The target is a BLUF domain-containing protein from Brevundimonas. Its site spans a short strand, the loop leading into it, neighboring helices and the C-terminal tail, offering a mix of nonpolar surface, polar side chains and exposed backbone.

Target sequence: MIDRLVYRSQVENVPPEVTLERIFRISVPKNARLQITGALGFSGRNYIQLLEGPRPALDDLLQSLRAEPRHSNLRVLLRGSSQRQLLPNWSMARVDLARAAPRLDALLEAGGGLGLVTLMATLAHEGVTA

The starting binder is an antibody Fv: VH: QVQLVQSGAEVKKPGASVKVSCKASGYTFTNSSSNWVRQAPRQGLEWMGMIILADGRTRYAQKFKDRVTMTRDTSTSTVYMELSSLRSEDTAVYYCARRGSSPYFPNRIYWGQGTLVTVSS VL: DIVMTQTPLSLSVTPGQPASISCRSSESVTLLEELIVLYWYLHKPGQPPQLLIYLVSKRYSGVPDRFSGSGSGTDFTLKISRVEAEDVGVYYCMQDVGGPSTFGGGTKVEIK

The predicted pose of the binder on its target:
Amino acid sequence: MIDRLVYRSQVENVPPEVTLERIFRISVPKNARLQITGALGFSGRNYIQLLEGPRPALDDLLQSLRAEPRHSNLRVLLRGSSQRQLLPNWSMARVDLARAAPRLDALLEAGGGLGLVTLMATLAHEGVTA
Amino acid sequence: QVQLVQSGAEVKKPGASVKVSCKASGYTFTNSSSNWVRQAPRQGLEWMGMIILADGRTRYAQKFKDRVTMTRDTSTSTVYMELSSLRSEDTAVYYCARRGSSPYFPNRIYWGQGTLVTVSS
Amino acid sequence: DIVMTQTPLSLSVTPGQPASISCRSSESVTLLEELIVLYWYLHKPGQPPQLLIYLVSKRYSGVPDRFSGSGSGTDFTLKISRVEAEDVGVYYCMQDVGGPSTFGGGTKVEIK
């Protein structure tokens, strides 16, 4: 069984590229140590993360995120588990949510759920040409 | 921008080992996975395995599990594939492919140029 | 490991005519009852493999619209609506559902 978490957060008054660099710099080595794989996307004001790994590791990670002073409006949108891992290839894949902004907006309005997990995993498996 | 450069062609005798390197130039790829795929003459593509660069976790195809080792050096952004107990049927072109992303660009796939390994007596 | 079986092994196609390639997996390649991690690659001699189709039916960037993918369950199809000279090569399906990835045996497409 693999545990799974999707959450949304917002960061005010900081350019997105700065925030993304910071999240990657902190999260990639932490996810590696905790046996977590994941994906991160940004669109509008929302940073969306899909994470997979051991339940205790995800519990600890979520507690740390809630204590982070630069996050606002942190909201867990799905917590679950499954037999197969969706994101086996990345400690943190960057996904381009801007290309899916209308669908993302609709999914967030509906509360996230499995549709958001599917969107994030789909985008993580896509390539983007240079 | 980003290029994967593999080590040069090798000629080996049966029973030896070969270690092929794959180095990324350009932006760092510690947040990536590297896959190895080979093609022997007149045969199809074979997936050999993969390694997550950030933590070294690996998955190997069952066919190669006992003979392949993949490692990485994050400081040089280099991945290595070592195949031991070589046989003539291991003569092939070996490709690395990397799926990487960064805070500056979304997930992309890149291929190395291929490395010919010839196993002959 | 999941076995991917392609048919036919080769096709000889008159230019401008369609081609169809089948791929069957030995077990489901569907995640979460919706995400089917099935790719199609074209491999030409002396070049690395080229991704054509991802997630069954989505064309990779720069891939012409004469290529289309379809399928569900364990049965998948790649179609080329009008084969051109540049389409010559060996086509492979591939699954990547979280265990070892596997390629199909390949289908060689030639112009006659």
């Amino acid at each position: 069984m693999i545990d799974r978490l999707v959450y949304r957060s917002q960061v005010e008054n900081v350019p997105p590229e700065v925030t993304l660099e910071r999240i990657f710099r902190i999260s990639v080595p932490k996810n590696a140590r905790l046996q977590i794989t994941g994906a991160l996307g940004f669109s509008g004001r929302n940073y969306i993360q899909l994470l997979e790994g051991p339940r205790p590791a995800l519990d600890d990670l979520l507690q740390s995120l809630r204590a982070e002073p630069r996050h606002s409006n942190l909201r867990v949108l799905l917590r679950g588990s499954s037999q197969r891992q969706l994101l086996p290839n990345w400690s943190m894949a960057r996904v381009d949510l801007a290309r899916a902004a209308p669908r993302l907006d609709a999914l967030l309005e509906a509360g996230g759920g499995l549709g958001l997990v599917t969107l994030m995993a789909t985008l993580a498996h896509e390539g983007v040409t240079a | 921008q980003v290029q994967l450069v593999q080590s040069g062609a090798e000629v080996k005798k049966p029973g030896a080992s070969v270690k092929v390197s794959c180095k990324a130039s350009g932006y760092t790829f510690t947040n990536s996975s590297s896959n190895w795929v080979r093609q022997a003459p007149r045969q199809g593509l074979e997936w050999m395995g993969m390694i997550i660069l950030a933590d070294g976790r690996t998955r190997y195809a069952q066919k190669f599990k006992d003979r392949v080792t993949m490692t990485r050096d994050t400081s040089t952004s280099t991945v290595y594939m070592e195949l031991s107990s070589l046989r003539s049927e291991d003569t092939a072109v070996y490709y690395c492919a990397r799926r990487g992303s960064s805070p500056y660009f979304p997930n992309r796939i890149y291929w190395g140029q291929g490395t010919l390994v010839t196993v002959s007596s | 490991d999941i076995v991917m079986t392609q048919t036919p092994l080769s096709l000889s196609v008159t230019p401008g005519q369609p081609a169809s390639i089948s791929c069957r997996s030995s077990e489901s390649v569907t995640l979460l009852e919706e995400l089917i991690v099935l790719y199609w690659y074209l491999h030409k001699p002396g070049q690395p493999p080229q991704l054509l189709i991802y997630l069954v039916s989505k064309r990779y960037s720069g891939v012409p619209d004469r290529f289309s993918g379809s399928g569900s369950g364990t049965d998948f199809t790649l179609k080329i609506s009008r084969v051109e000279a540049e389409d010559v090569g060996v086509y492979y399906c591939m699954q990547d559902v979280g265990g070892p990835s596997t390629f199909g045996g390949g289908t060689k497409v030639e112009i006659k």

Binder residues are marked HC (heavy chain) or LC (light chain), unmarked residues belong to the target, and numbering runs sequentially along each chain. Every binding outcome here, like every structure, comes from a computed prediction rather than a measurement. Each mutant is made from, and compared with, the best design so far, called the template.

The HC Arg57Tyr mutant shows reduced predicted binding to the target. In the template, this CDR-H2 arginine lies against Gln35 and hydrogen-bonds to the backbone of Gln35 and Ile36. A rigid aromatic side chain may be a poor fit here, although the mutant has no reliable pose to confirm it.

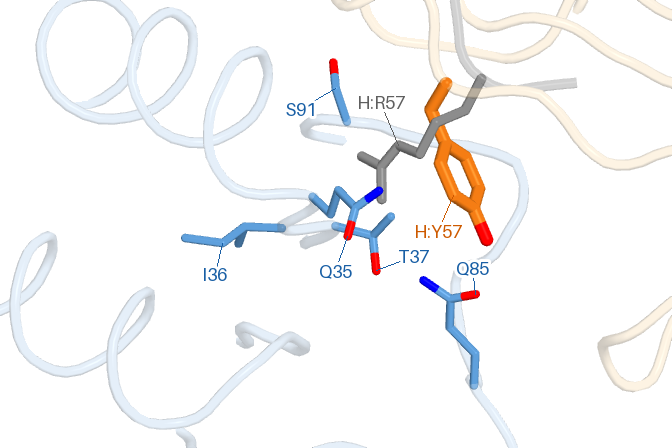
HC Arg57Tyr near target Gln35, Ile36 and Thr37, with the old side chain gray, the new one orange and target residues blue. Only one of the repeated predictions is pictured each time, with dashes for its possible hydrogen bonds; some don't hold up in repeat predictions, and the text doesn't count them.

For HC Arg57Glu, the predicted effect on binding is unfavorable. Glutamate is shorter, reverses the charge and cannot donate hydrogen bonds to backbone carbonyls. That could matter beside Gln35 and Ile36, but the modelled complex is too uncertain to show the new contacts.

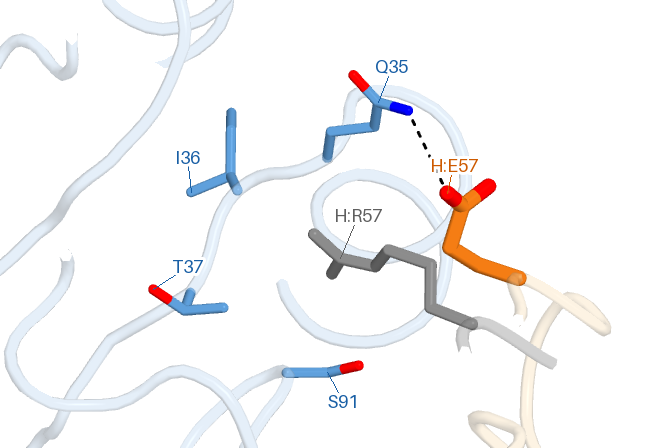
HC Arg57Glu with target Gln35, Ile36, Thr37 and Ser91.

HC Arg57Gln/HC Asn107Trp/LC Leu32Ser is expected to leave the binder holding the target less tightly. Besides replacing the arginine, it puts a bulky ring where HC Asn107 of CDR-H3 meets Trp90 and bonds to the backbone of Ala124, Glu126 and Val128. It also removes a CDR-L1 leucine that rests on Leu86 and Leu114. No dependable pose emerges, and any of the substitutions could be responsible.

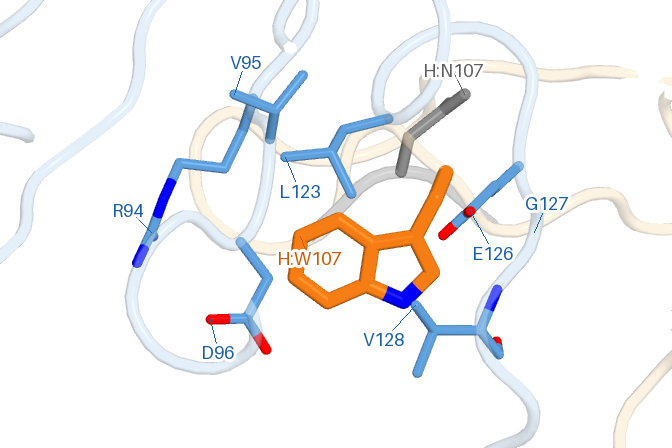
HC Asn107Trp laid onto the template's pose, near target Arg94, Glu126 and Val128.

The HC Arg108Ser/LC Lys58Ile mutant shows weaker computed binding. In the template, HC Arg108 of CDR-H3 only grazes Val128, Thr129 and Ala130, while LC Lys58 of CDR-L2 brushes Thr122 and Glu126. Both substitutions remove positive charge, but such light contacts do not explain the loss, and the mutant's placement is uncertain.

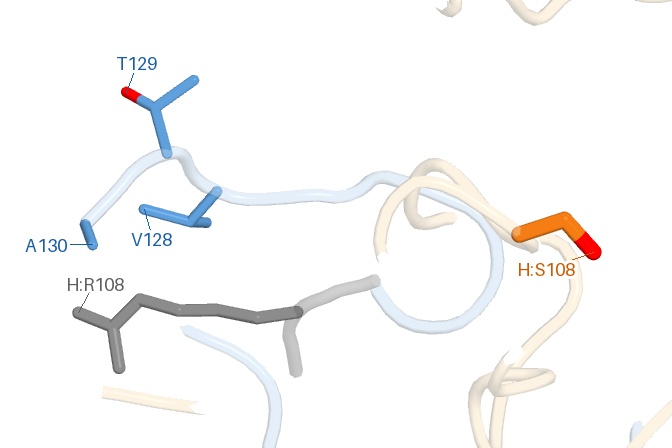
HC Arg108Ser laid onto the template's pose, beside target Val128, Thr129 and Ala130.

The computed call on HC Asp55Ile/LC Leu35Lys is unfavorable. HC Asp55 of CDR-H2 sits against Ala32, and LC Leu35 of CDR-L1 covers Ala121 and Thr122. A charged lysine may suit that helical patch poorly, but there is no trustworthy pose, and its effect cannot be separated from the isoleucine's.

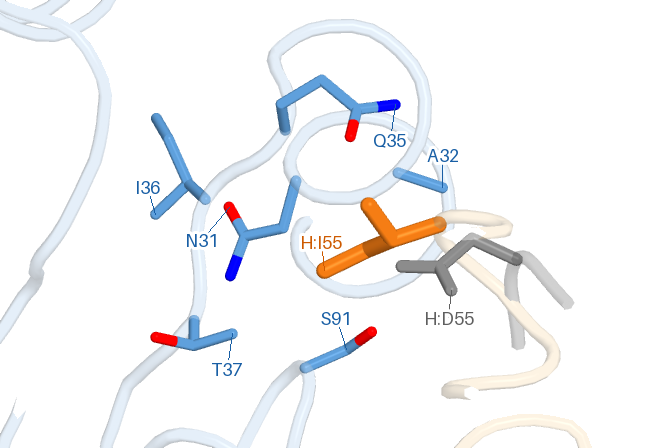
HC Asp55Ile near target Asn31, Ala32 and Gln35.

LC Leu31Glu/LC Leu32Gln/LC Tyr54Lys is predicted to leave binding about as tight, so the template stays. LC Glu31 keeps the leucine's contacts with Arg84 and Leu86 and adds a salt bridge to Arg84, while LC Gln32 lets go of Leu86 and Leu114. In the framework, LC Lys54 still lies against Glu126 and now bonds to its backbone. With contacts also shifting elsewhere, polar gains may offset lost nonpolar packing.

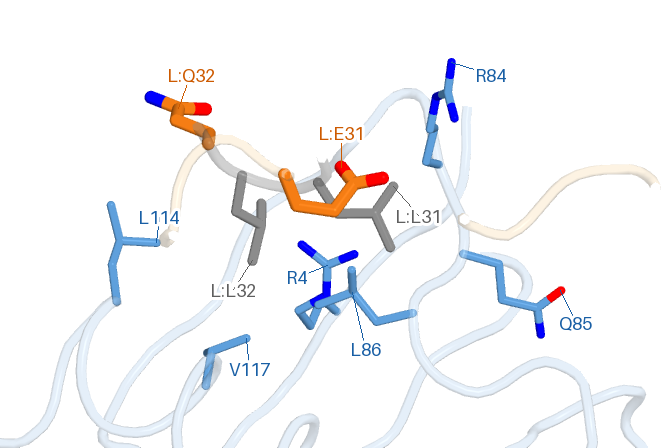
LC Leu31Glu and LC Leu32Gln with target Arg84, Leu86 and Leu114.

The HC Arg57Met/LC Leu31Arg mutant shows reduced modelled binding. Methionine lacks the arginine's hydrogen-bond donors, and the new CDR-L1 arginine puts positive charge where leucine lay against Arg84. Either could be costly, but the complex cannot be placed with confidence.

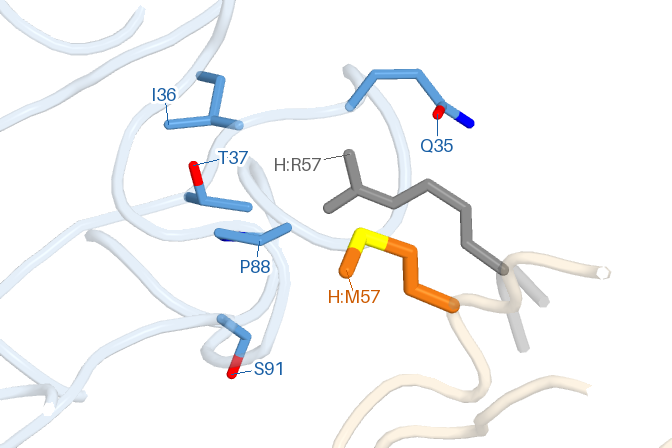
HC Arg57Met near target Gln35, Ile36 and Pro88.

For HC Arg108Met alone, the prediction is unfavorable. Methionine retains much of the arginine's length, which suggests that the charged, polar tip matters. The arginine's faint contact with the target's tail does not reveal why, and the mutant gives no reliable pose.

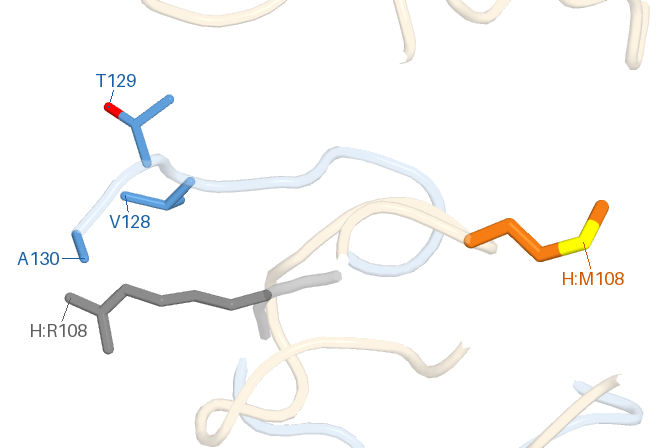
HC Arg108Met laid onto the template's pose, beside target Val128, Thr129 and Ala130.

HC Gly100Val is expected to make the binder hold the target more tightly, and it becomes the template. The CDR-H3 glycine has no stable target contact, and valine only brushes Trp90. Elsewhere, HC Ser101 gains packing against Ala93, and HC Asn31 a hydrogen bond to the Ser91 backbone. The branched side chain may help indirectly, by restricting a loop that glycine leaves flexible.

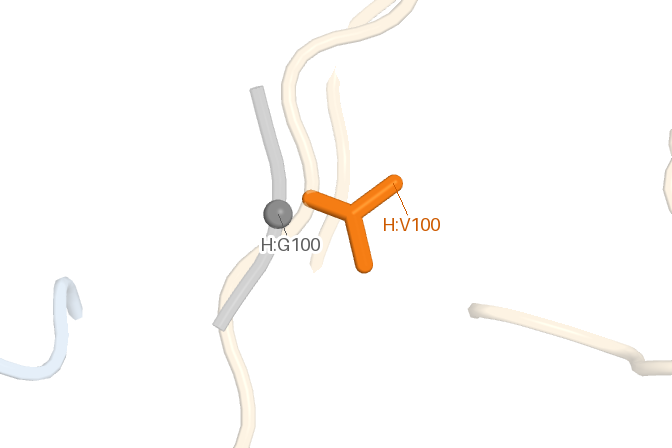
HC Gly100Val, with no target residue close enough to be drawn.

The HC Arg57Met/HC Arg108Asn mutant shows sharply reduced predicted binding. It removes both the arginine at Gln35 and the one grazing Val128, and no credible pose results. The drop agrees with the earlier losses at each position, though their shares are unknown.

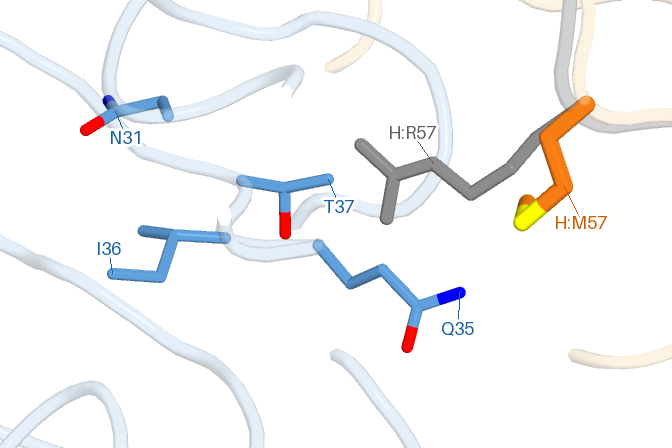
HC Arg57Met laid onto the template's pose, near target Gln35, Ile36 and Thr37.

The modelled effect of LC Tyr39Trp on binding is neutral, and tyrosine is retained. This CDR-L1 tyrosine hydrogen-bonds to His125, whereas tryptophan packs against it, and HC Arg59 loses its bond to Asn89. The histidine appears to accept either aromatic partner.

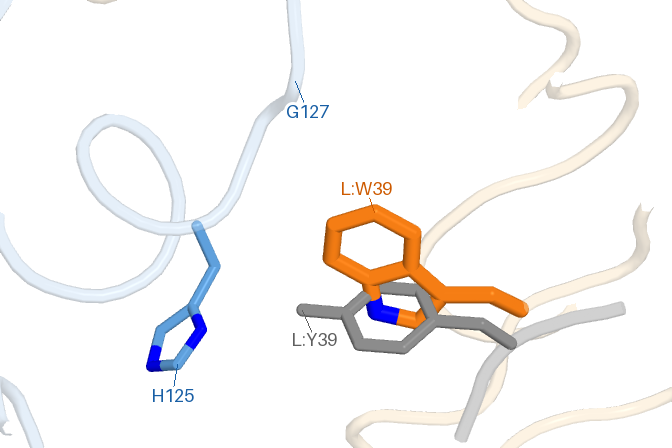
LC Tyr39Trp with target His125 and Gly127.

HC Asp55Ser/LC Tyr60Ala is predicted to tighten binding, and both substitutions are carried forward. Serine keeps the contact with Ala32 while shedding a negative charge, and alanine gives up the CDR-L2 tyrosine's contacts with Gly127 and Thr129. HC Arg57 also loses its bonds to the Gln35 and Ile36 backbone, and HC Arg59 its packing against Pro88. These losses do not account for the improvement.

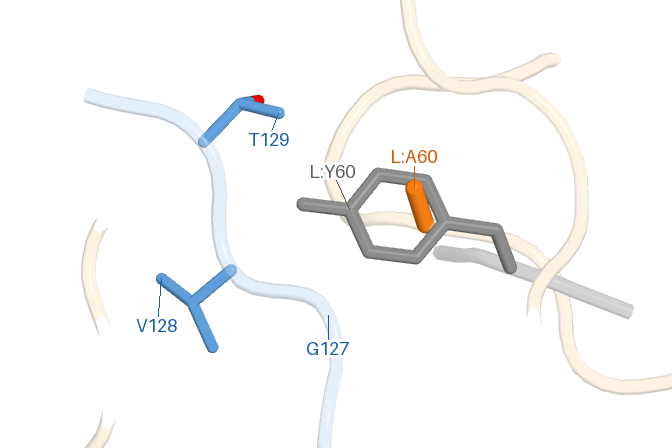
LC Tyr60Ala with target Gly127, Val128 and Thr129.

The HC Arg57Val/HC Ser101Asp mutant shows much weaker computed binding. In this template HC Arg57 simply rests on Gln35, while HC Ser101 of CDR-H3 bonds to the Arg94 backbone. Aspartate lacks serine's donor hydroxyl and may bury a charge against the strand. With no reliable pose or single mutant, valine could equally be at fault.

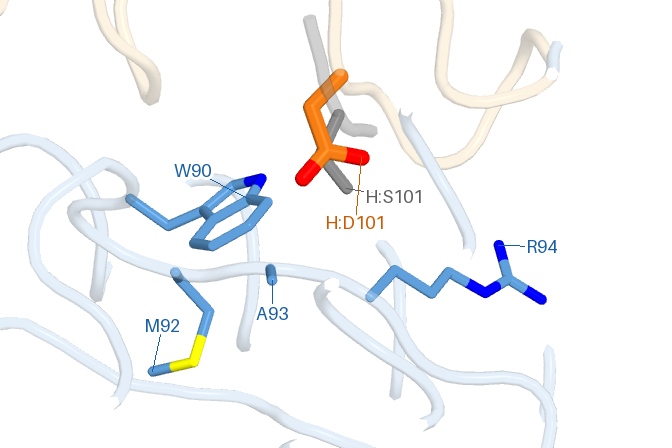
HC Ser101Asp with target Trp90, Met92, Ala93 and Arg94.

For HC Arg57Ile/HC Ser102Gly/HC Phe105Ser, the predicted call is neutral, and the template stands. Isoleucine preserves the packing against Gln35. In CDR-H3, glycine skims Phe24 and Arg94 as serine did, HC Ser105 drops the phenylalanine's faint contact with Arg94, and HC Tyr104 newly meets Glu17. HC Arg57 is therefore replaceable in this combination, perhaps because its backbone bonds are already absent.

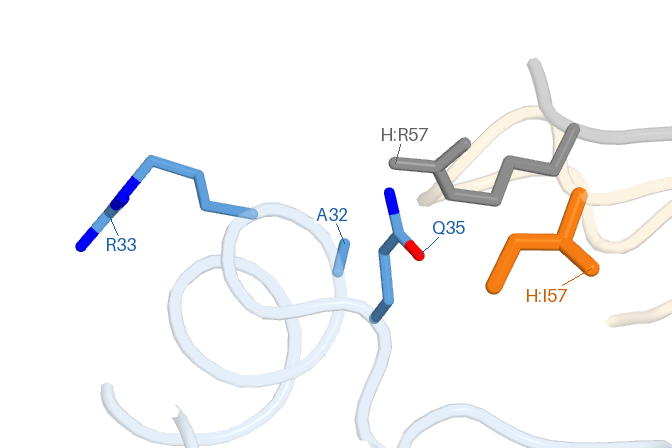
HC Arg57Ile with target Ala32, Arg33 and Gln35.

LC Glu34Gly is expected to leave the binder more tightly bound, and it joins the template. The CDR-L1 glutamate lies against Thr118, whereas glycine only grazes Thr118 and Thr122. The LC Thr30 backbone now bonds to Arg84, LC Leu31 reaches His125, and HC Arg59 bonds to Asn89. The LC Glu27 salt bridge to Arg84 and the LC Tyr39 bond to His125 are lost. Glycine may let the loop settle differently against the target.

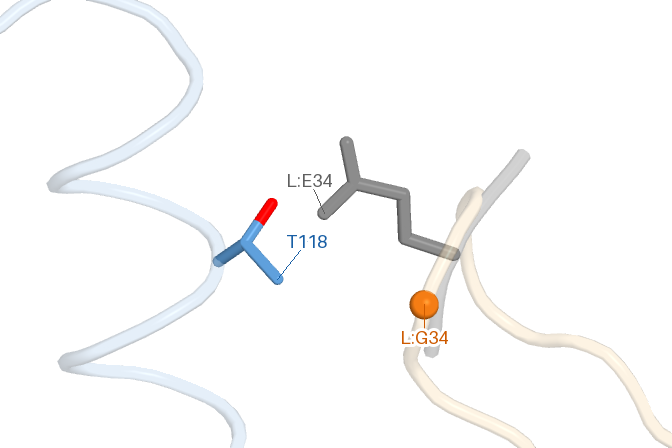
LC Glu34Gly beside target Thr118.

The HC Val100Ile/HC Phe105Ile/LC Pro100Lys mutant shows improved predicted binding and becomes the template. Like the residues they replace, HC Ile100 and HC Ile105 only brush Trp90 and Arg94, respectively, and LC Lys100 in CDR-L3 makes no lasting contact. HC Asn107 gains a backbone-to-backbone bond with Arg94, LC Glu27 regains its salt bridge, and HC Arg59 trades its bond to Asn89 for one to Gln85. The benefit seems indirect and cannot be assigned to one substitution.

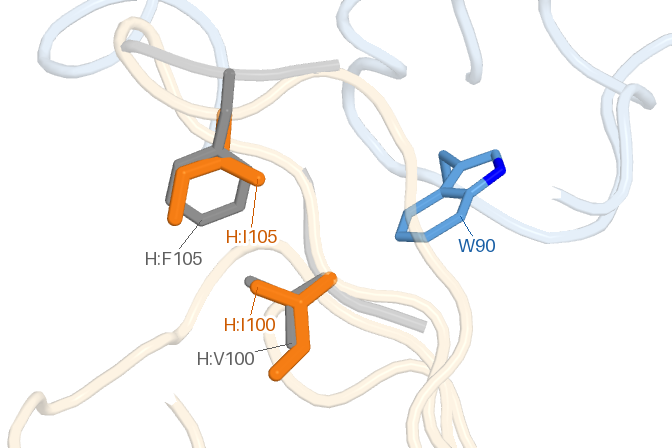
HC Val100Ile and HC Phe105Ile with target Trp90.

The computed effect of HC Pro106Ile is neutral, so proline stays. The CDR-H3 proline rests on Asp96, and isoleucine reaches Arg94 as well. HC Arg57 adds a bond to the Ala32 backbone and LC Tyr39 one to His125, yet the extra contacts bring no clear predicted advantage.

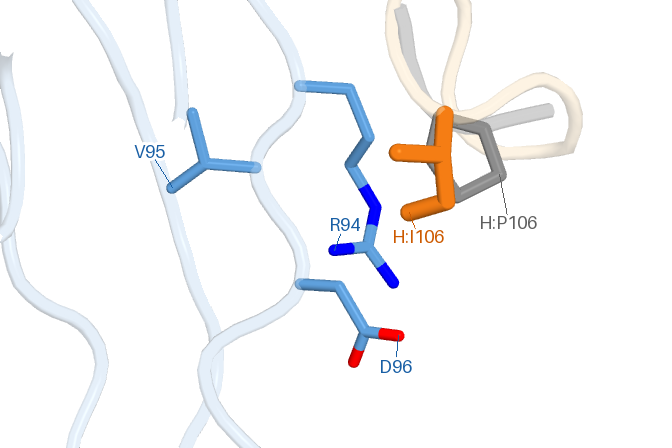
HC Pro106Ile with target Arg94, Val95 and Asp96.

The best design overall carries HC Asp55Ser/HC Gly100Ile/HC Phe105Ile and LC Glu34Gly/LC Tyr60Ala/LC Pro100Lys. It ranks far above the start in predicted binding, and its interface is modelled with confidence.

Its sequence: VH: QVQLVQSGAEVKKPGASVKVSCKASGYTFTNSSSNWVRQAPRQGLEWMGMIILASGRTRYAQKFKDRVTMTRDTSTSTVYMELSSLRSEDTAVYYCARRISSPYIPNRIYWGQGTLVTVSS VL: DIVMTQTPLSLSVTPGQPASISCRSSESVTLLEGLIVLYWYLHKPGQPPQLLIYLVSKRASGVPDRFSGSGSGTDFTLKISRVEAEDVGVYYCMQDVGGKSTFGGGTKVEIK

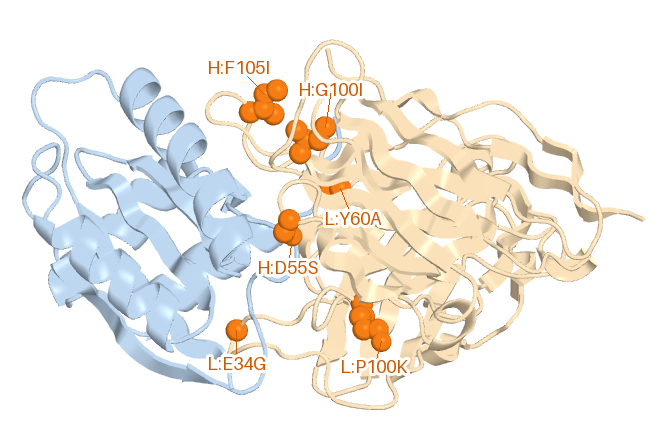
The whole final complex, with the target pale blue, the binder pale orange and side chains that differ from the start as orange spheres.

The predictions favor a binder that lays CDR-H3 along the target's strand. HC Ser101, HC Pro103 and HC Asn107 hydrogen-bond to Arg94, with the serine and asparagine also against Trp90 and the proline against Leu20, Glu21 and Phe24. Around them, HC Asn31 meets Phe24, Val28 and the Met92 backbone, while polar HC Ser33 and LC Asp96 join nonpolar HC Met50 and HC Ile52 at Asn89. CDR-L1 offers Arg84 an acidic LC Glu27 and backbone hydrogen bonds, and its leucines at LC 31, 32 and 35 cover Leu86, Leu114 and Ala121. These roles rest on modelled contacts, since none of these positions is varied alone.

The clearest preferences lie at positions with little direct contact: a branched nonpolar residue at HC 100, glycine at LC 34 and arginine at HC 108. Small residues at HC 55 and LC 60 are favored as a pair, and arginine is the safest choice at HC 57, although isoleucine is tolerated in one combination. The predictions argue against tyrosine or glutamate at HC 57 and methionine at HC 108. With less certainty, because they appear only alongside other substitutions, aspartate at HC 101, tryptophan at HC 107 and positive charge at LC 31 or LC 35 are also disfavored.